User: Which surface of prefoldin subunit 4 from Lachancea does this nanobody cover? Both chains are numbered sequentially, without an antibody numbering scheme.

Target: MDLLPEGKKNTVQVLYEDQQKINEFSKLIMRKDAINQELAHYKQEKGYLDDVSLEIELIDEDEQIQYRIGEAFVFMKQSEVVEQLEKDAEALDQKIEELEDADSEISSRTSELKTVLYAKFGDNINLER

Starting nanobody: EVQLVESGGGTVQPGGSLRLSCEVSGTFSSIFFMGWDRQAPGKQRELVATILNDGGTDYADSVKGRFAISRDKDKNTVYLEMNNLKPEDTAVYYCDVFGRDDDDGILPLSWGQGTQVTVSS

Structure prediction before any mutation:
């Protein structure tokens, strides 16, 4: 993130509070990248869990299934595996929701900062990635 | 109104360890993330570590395996354990927080005045 490409003259005075807004924007963008990486991980995990749930539903409710808990395998009834998968899915959905809320609020704040900084500096600043 | 106070900086020899802490005063209904960045003389600020509201952590490649971020949710305090310190780690370290205030909704990103870490022989 830069105020100007090299070779352009900045004719707008940069105040302390302007620098603070630029710093805030940069920090928020870096944190947003971290959130999006974690979101991608959880969404992939949720997709795997949804796929496994569909496969398990085809098995008789009384049938024993070898189910992984941590690094161990445990034999469980199909009905117990379904219940555990539902709990795991709810936990993943909650984590995803919390991260999406954070991402949405960061997006809102960075959009505000972008509007204010472009209004003052115009072509003299580049906030695009 | 939010205030952040970093502490734990100092001078150590290469290979040494330090633990930074950052106390966040103020009332939050939720915290989206807390983290640390640093700025060395004549260099741009660098993201060091992030801890997200779900507890997930992320690190800059230059510190992975040497630094560990953690959070005390009850006290709104974030820590940075720094091990096997190198001269390249010399910088002012800033903590930051982004979250929701009970009264005013979303607060701007807040950060402290920083704590100096110097790694020199």
């Amino acid at each position: 993130m830069d105020l100007l490409p090299e070779g352009k003259k900045n004719t707008v005075q940069v105040l302390y509070e302007d620098q603070q807004k630029i710093n805030e924007f940069s920090k928020l963008i870096m944190r947003k990248d971290a959130i999006n990486q974690e979101l991608a991980h959880y969404k992939q995990e949720k997709g795997y869990l949804d796929d496994v749930s569909l496969e398990i539903e085809l098995i008789d409710e009384d049938e024993q299934i070898q189910y992984r808990i941590g690094e161990a395998f445990v034999f469980m009834k199909q009905s117990e595996v379904v219940e555990q998968l539902e709990k795991d899915a709810e936990a993943l959905d909650q984590k995803i929701e919390e991260l999406e809320d954070a991402d949405s609020e960061i997006s809102s704040r960075t959009s505000e900062l972008k509007t204010v900084l472009y209004a003052k500096f115009g072509d003299n600043i580049n906030l695009e990635r | 109104e939010v205030q952040l106070v970093e502490s734990g900086g100092g001078t150590v020899q290469p290979g040494g360890s330090l633990r930074l802490s950052c106390e966040v005063s103020g009332t939050f209904s939720s915290i989206f993330f807390m983290g640390w960045d640093r700025q060395a003389p004549g260099k741009q600020r660098e993201l060091v570590a992030t801890i997200l509201n779900d507890g997930g952590t992320d690190y800059a490649d230059s510190v992975k395996g040497r630094f560990a971020i953690s959070r005390d949710k009850d006290k709104n305090t974030v820590y940075l354990e720094m091990n096997n310190l190198k001269p390249e780690d010399t910088a002012v370290y800033y903590c930051d927080v982004f979250g929701r205030d009970d009264d005013d909704g979303i607060l701007p990103l807040s950060w402290g005045q920083g704590t100096q870490v110097t790694v020199s022989s």

Expert: It covers two helical stretches of the target, roughly Gln20 to Tyr42 and Gln94 to Arg109, where hydrophobic Leu28, Ile35, Leu99 and Ile106 lie among many charged residues. All structures and binding effects here are model predictions, not experimental findings.

User: Estimate whether mutating the binder's phenylalanine 98 to isoleucine improves, impairs or maintains binding.

Expert: It likely impairs it severely. In CDR3, Phe98 rests against the target's Leu28, Glu105, Ile106 and Arg109, bridging both stretches. The variant has no reliable pose, suggesting that a smaller, branched side chain cannot replace the ring.

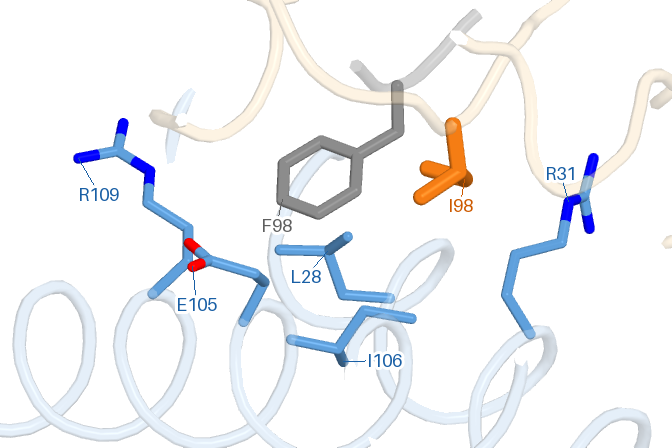
Phenylalanine 98 to isoleucine near target Leu28, Arg31, Glu105, Ile106 and Arg109, with the old side chain gray, the new one orange and target residues blue. The close-ups each come from a single predicted structure, whose polar contacts are dashed; some don't hold up in repeat predictions, and the text doesn't count them.

User: Does a variant with threonine 50 to proline and leucine 109 to tryptophan gain or lose affinity?

Expert: It is predicted to lose a great deal. The binder's Thr50 hydrogen-bonds to target Arg31, and its Leu109 lies against target Glu24, Lys27 and Leu28. Proline lacks the hydroxyl and tryptophan may be too bulky; either could explain why no dependable pose emerges.

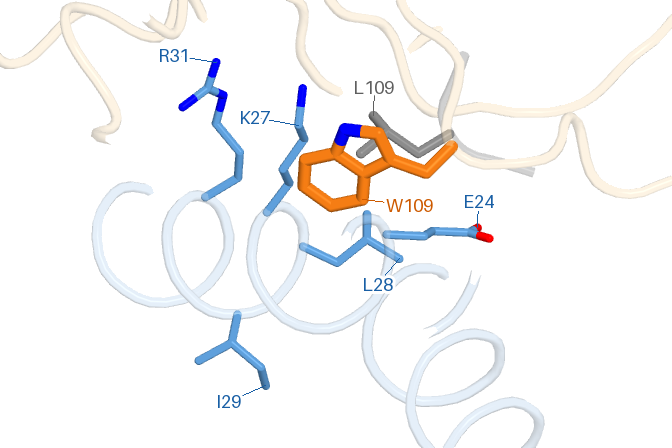
Leucine 109 to tryptophan, overlaid on the earlier pose, near target Glu24, Lys27, Leu28, Ile29 and Arg31.

User: What's the likely effect of aspartate 58 to tyrosine?

Expert: A large predicted gain. In CDR2, Asp58 rests on target Ala34, whereas tyrosine reaches Glu38, Tyr42 and Leu99. The ring probably covers more hydrophobic surface while removing a negative charge near Glu38. This variant becomes the working design.

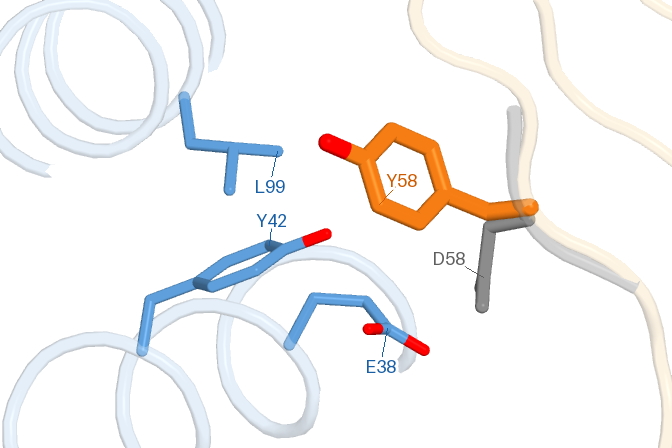
Aspartate 58 to tyrosine, with the old binder overlaid on the new pose, near target Glu38, Tyr42 and Leu99.

User: Can you tell me whether asparagine 53 to isoleucine with phenylalanine 98 to leucine improves or worsens binding?

Expert: The pair is expected to worsen it sharply. The binder's Asn53 has a backbone hydrogen bond to target Glu98, which isoleucine replaces with simple contact. Binder Leu98 keeps target Ile106 but loses Leu28, Glu105 and Arg109. Losing the ring is a plausible cause, though the mutations are not separated.

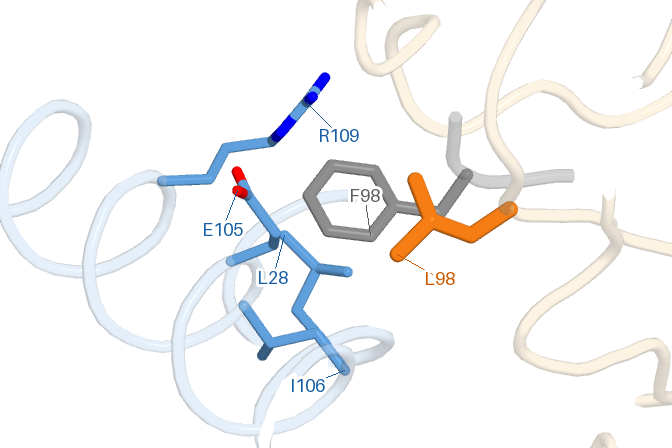
Phenylalanine 98 to leucine near target Leu28, Glu105, Ile106 and Arg109.

User: Estimate how binding responds to asparagine 53 to glutamine plus leucine 109 to lysine.

Expert: It likely suffers badly. The model cannot place this variant with confidence, so the binder's Asn53 bond to target Glu98 and its Leu109 contacts have no visible replacements. Lysine would bring a positive charge beside target Lys27, but either mutation could be responsible.

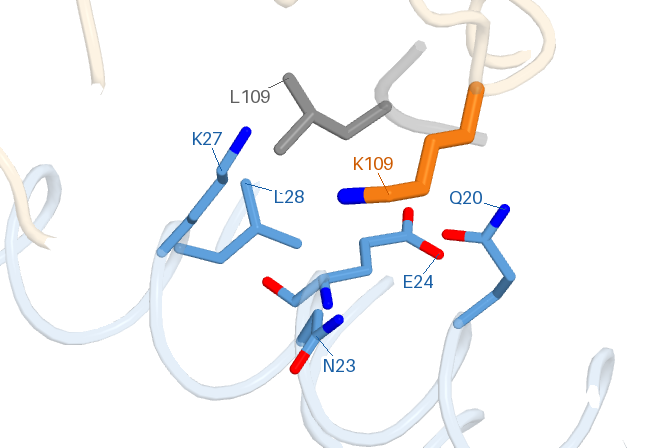
Leucine 109 to lysine near target Gln20, Asn23, Glu24, Lys27 and Leu28.

User: Does leucine 52 to tyrosine gain or lose affinity compared with the working design?

Expert: It loses heavily in the predictions. The binder's Leu52 sits against target Glu98 and Leu99, while tyrosine meets Glu38 instead. Binder Tyr58 also loses target Leu99, and binder Phe33 loses target Leu28. The larger ring seems to disturb the packing around it.

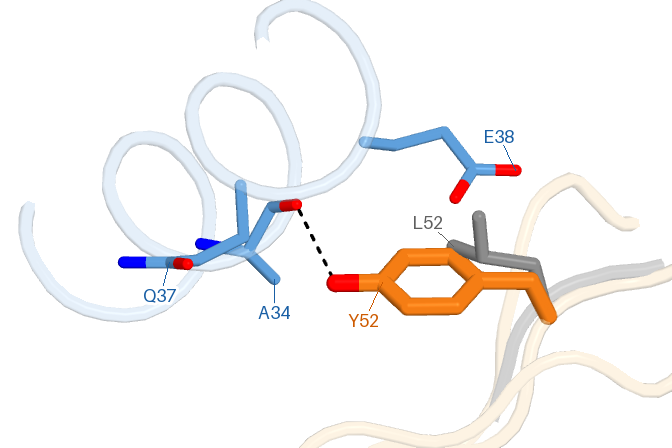
Leucine 52 to tyrosine, with the old binder overlaid on the new pose, near target Ala34, Gln37 and Glu38.

User: What should I expect from tyrosine 58 to aspartate with glycine 105 to aspartate?

Expert: Likely a loss in binding. Binder position 58 gives up target Tyr42 and Leu99 and sets a negative charge beside Glu38. Binder position 105 makes no lasting contact with either residue in place. The reversal at 58 is the likelier cause, given its earlier effect alone.

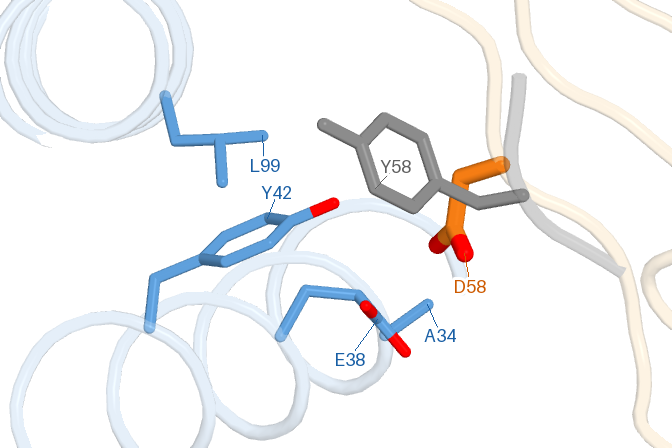
Tyrosine 58 to aspartate near target Ala34, Glu38, Tyr42 and Leu99.

User: Does glycine 35 to phenylalanine improve or worsen binding?

Expert: It is predicted to worsen it greatly. In CDR1, Gly35 only grazes target Arg31. Phenylalanine meets Met30, Arg31 and Ala34, but the binder shifts: its Phe33 leaves target Leu28 and Arg31, and its Phe32 leaves target Glu105. Glycine apparently provides the room the original fit needs.

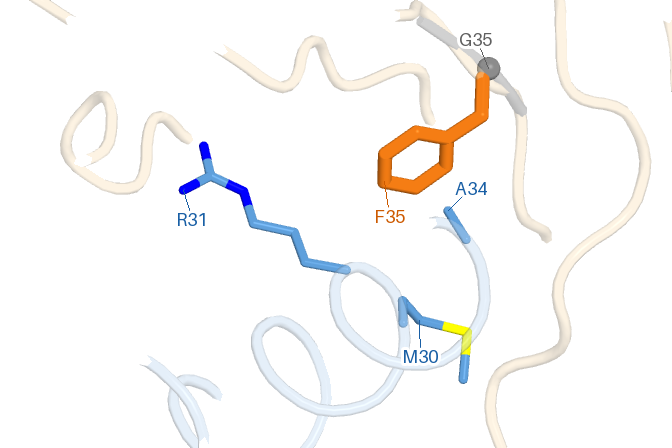
Glycine 35 to phenylalanine, with the old binder overlaid on the new pose, near target Met30, Arg31 and Ala34.

User: Estimate whether leucine 109 to lysine alone improves, impairs or maintains binding.

Expert: It likely impairs it severely. The binder's Leu109 covers target Glu24, Lys27 and Leu28 and makes a backbone hydrogen bond to Glu24; with lysine, no trustworthy pose remains. This partly hydrophobic patch seems to suit leucine much better, and the mutation could alone account for the earlier result with glutamine 53.

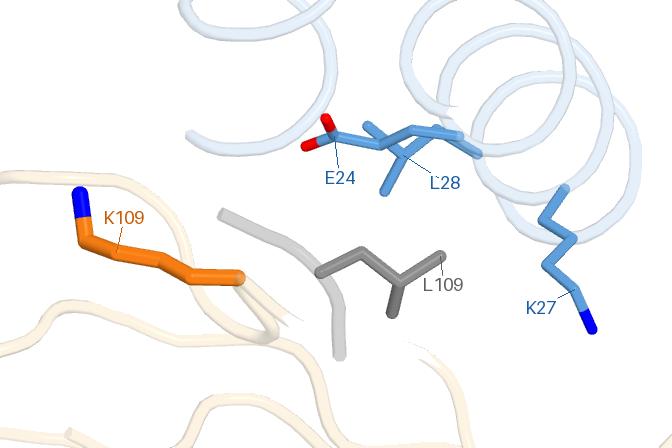
Leucine 109 to lysine, overlaid on the earlier pose, near target Glu24, Lys27 and Leu28.

User: Is affinity gained or lost with glycine 35 to tyrosine and tyrosine 58 to lysine?

Expert: Much is lost, according to the model. Binder Tyr35 meets target Met30, Arg31 and Ala34, and the pose shifts much as with phenylalanine, again suggesting crowding. Binder Lys58 trades target Glu38, Tyr42 and Leu99 for Gln37 and His41, which may add to the loss.

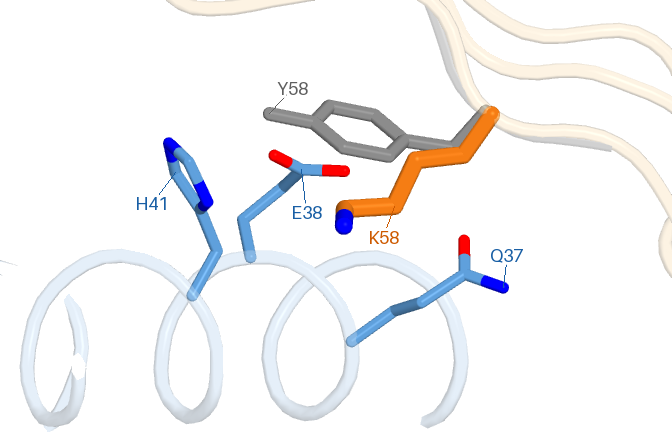
Tyrosine 58 to lysine, with the old binder overlaid on the new pose, near target Gln37, Glu38 and His41.

User: What's the likely effect of tyrosine 58 to lysine with isoleucine 106 to lysine?

Expert: A predicted loss. The binder's Ile106 only brushes target Glu105 and Ser108, and lysine there gains a hydrogen bond to Ser108. However, binder Lys58 rests on target Gln37, forming no salt bridge with Glu38. The lost ring contacts probably outweigh the new bond.

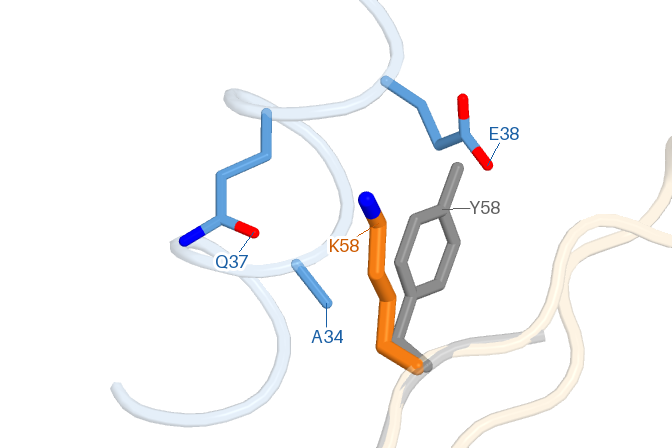
Tyrosine 58 to lysine, with the old binder overlaid on the new pose, near target Ala34, Gln37 and Glu38.

User: Can you tell me whether serine 30 to arginine with glycine 56 to glutamine improves or worsens binding?

Expert: The pair is expected to improve it. Neither original residue holds a steady contact. Arg30 in CDR1 now forms salt bridges with target Glu98 and Asp101, while Gln56 in CDR2 lies against target Lys95 and hydrogen-bonds to its backbone. Either extension of the interface could help, and both enter the working design.

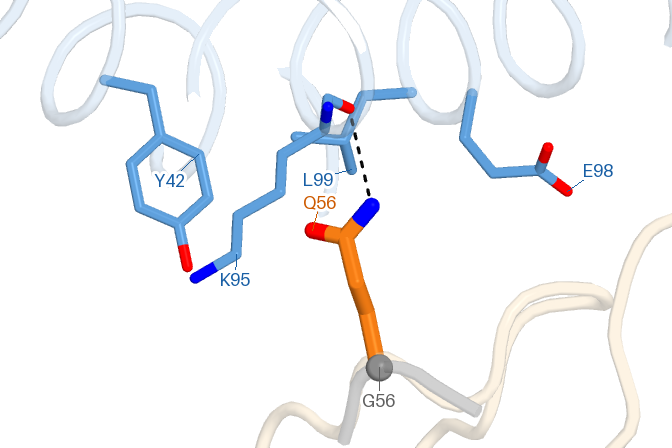
Glycine 56 to glutamine near target Tyr42, Lys95, Glu98 and Leu99.

User: Estimate what tyrosine 58 to phenylalanine plus proline 108 to aspartate does to binding.

Expert: It likely improves it. Binder Phe58 keeps target Glu38 and Leu99 and adds Ala34 and Ile35, perhaps settling closer without the hydroxyl. Binder Asp108 touches target Arg109 as proline does; the charges are complementary, but no salt bridge appears. The credit cannot be divided, and the working design takes both.

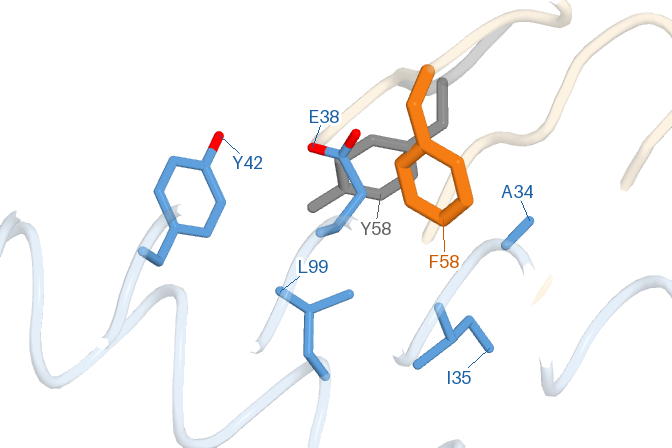
Tyrosine 58 to phenylalanine near target Ala34, Ile35, Glu38, Tyr42 and Leu99.

User: Does arginine 100 to asparagine gain or lose affinity?

Expert: Neither; predicted affinity is about conserved. The binder's Arg100 salt bridge to target Glu105 disappears, as does its Arg30 bridge to target Glu98. The contacts do not explain why this costs so little, although exposed salt bridges often contribute only modestly. The working design keeps Arg100.

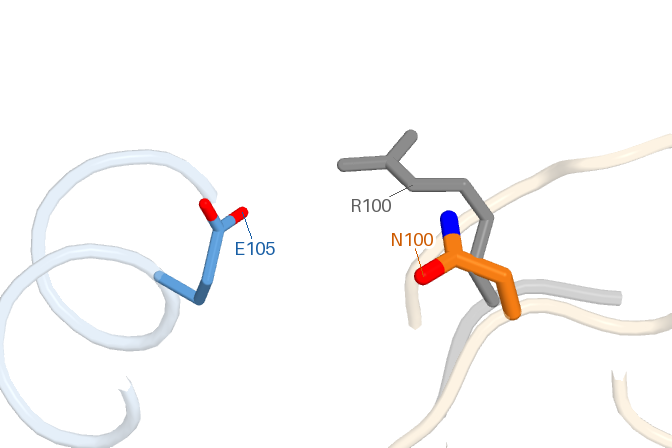
Arginine 100 to asparagine near target Glu105.

User: What's the likely effect of phenylalanine 98 to tryptophan with leucine 109 to isoleucine?

Expert: A predicted loss. Both new side chains touch the same target residues as before, but binder position 109 loses its backbone hydrogen bond to target Glu24, and framework Asp37 switches its salt bridge from target Lys27 to Arg31. Shape seems to matter here, though neither mutation is isolated.

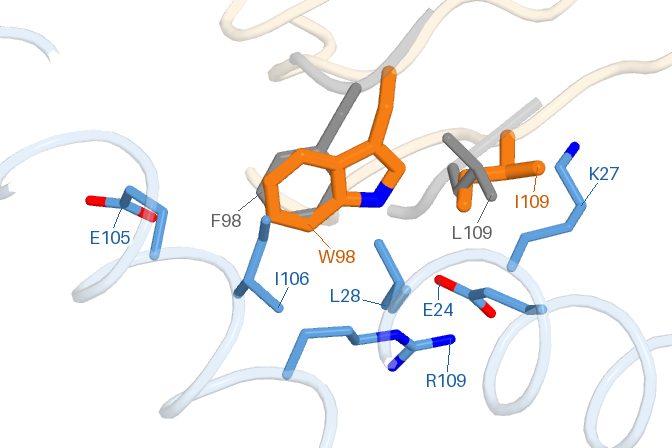
Phenylalanine 98 to tryptophan and leucine 109 to isoleucine near target Glu24, Lys27, Leu28, Glu105, Ile106 and Arg109.

User: Does asparagine 53 to serine improve or worsen binding?

Expert: Neither; it looks neutral in the model. The binder's Asn53 now only skims target Glu98, and serine hydrogen-bonds to it. That bond may merely replace one with water. The working design retains Asn53.

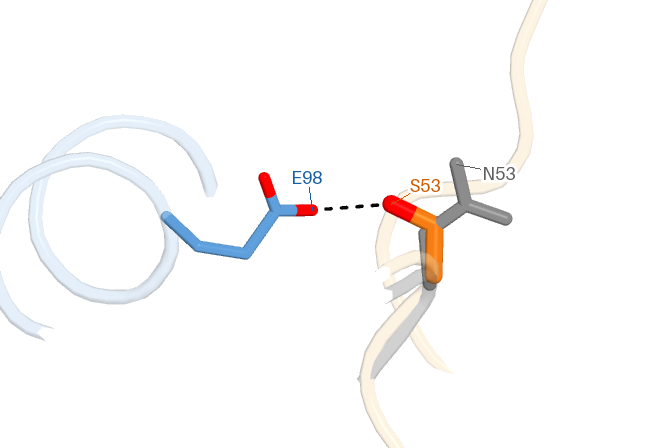
Asparagine 53 to serine near target Glu98.

User: Estimate whether phenylalanine 32 to leucine with aspartate 96 to arginine improves, impairs or maintains binding.

Expert: It likely impairs it drastically. The binder's Phe32 lies against target Ala102 and Glu105, and its Asp96 forms a salt bridge with target Arg31. The variant yields no credible pose. Setting arginine against arginine is the natural suspect, but the lost ring may contribute.

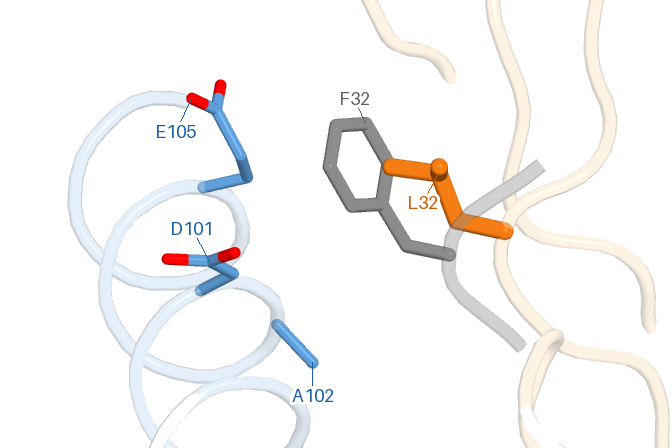
Phenylalanine 32 to leucine, overlaid on the earlier pose, near target Asp101, Ala102 and Glu105.

User: Does the variant with phenylalanine 32 to histidine and aspartate 108 to asparagine gain or lose affinity?

Expert: Neither; computed affinity stays about level. Binder His32 keeps target Ala102 and Glu105 and adds a hydrogen bond to Asp101, while binder Asn108 loosens its contact with target Arg109. Both may be tolerated, or their effects may cancel. Neither is carried forward.

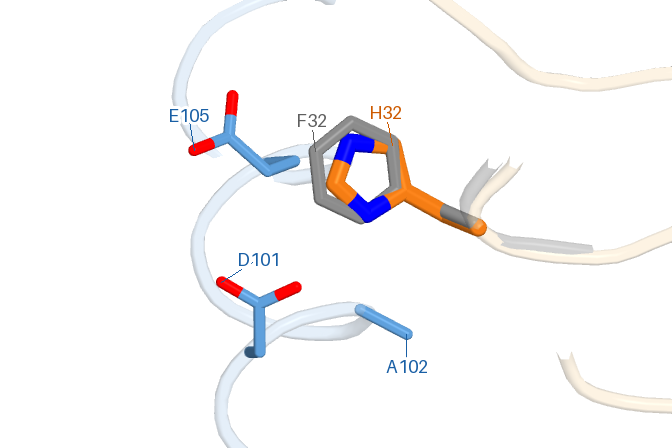
Phenylalanine 32 to histidine near target Asp101, Ala102 and Glu105.

User: Which design comes out best overall?

Expert: The one carrying serine 30 to arginine, glycine 56 to glutamine, aspartate 58 to phenylalanine and proline 108 to aspartate. It is predicted to bind far better than the start, with a confidently modelled interface.

Final nanobody: EVQLVESGGGTVQPGGSLRLSCEVSGTFSRIFFMGWDRQAPGKQRELVATILNDGQTFYADSVKGRFAISRDKDKNTVYLEMNNLKPEDTAVYYCDVFGRDDDDGILDLSWGQGTQVTVSS

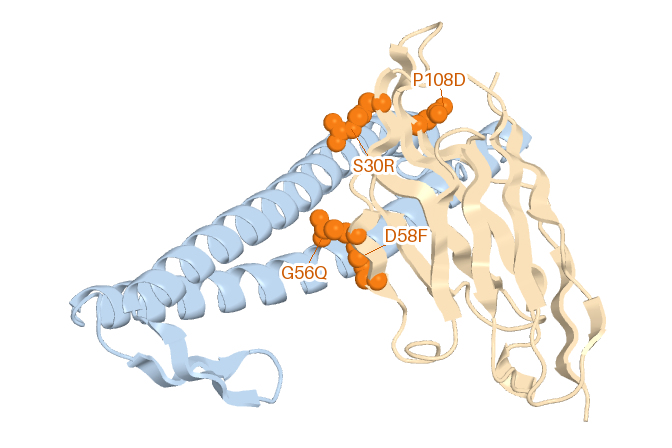
The whole final complex, with the target pale blue, the binder pale orange and side chains that differ from the start as orange spheres.

User: What does this target want from a binder?

Expert: The predictions favor a hydrophobic center that spans both helical stretches. The binder's Phe33 and Phe98 cover target Leu28 and Ile106, and its Leu109 lies against target Glu24, Lys27 and Leu28. An aromatic ring at binder position 58, reaching target Leu99, gives the clearest predicted gain, with Leu52 beside it.

Around that center, the favored design matches the target's charges: binder Asp37 with target Lys27, binder Asp96 with target Arg31, and binder Arg30 with target Glu98. Binder Thr50 and Gln56 supply hydrogen bonds to target Arg31 and the Lys95 backbone. Binder positions 53 and 100 appear more forgiving, accepting serine and asparagine respectively.

The predictions argue against rings at binder position 35, tyrosine at 52, a charge at 58, smaller aliphatic residues at 98 and lysine at 109. Reversing the charge at 96 also looks risky, though it appears only in a pair.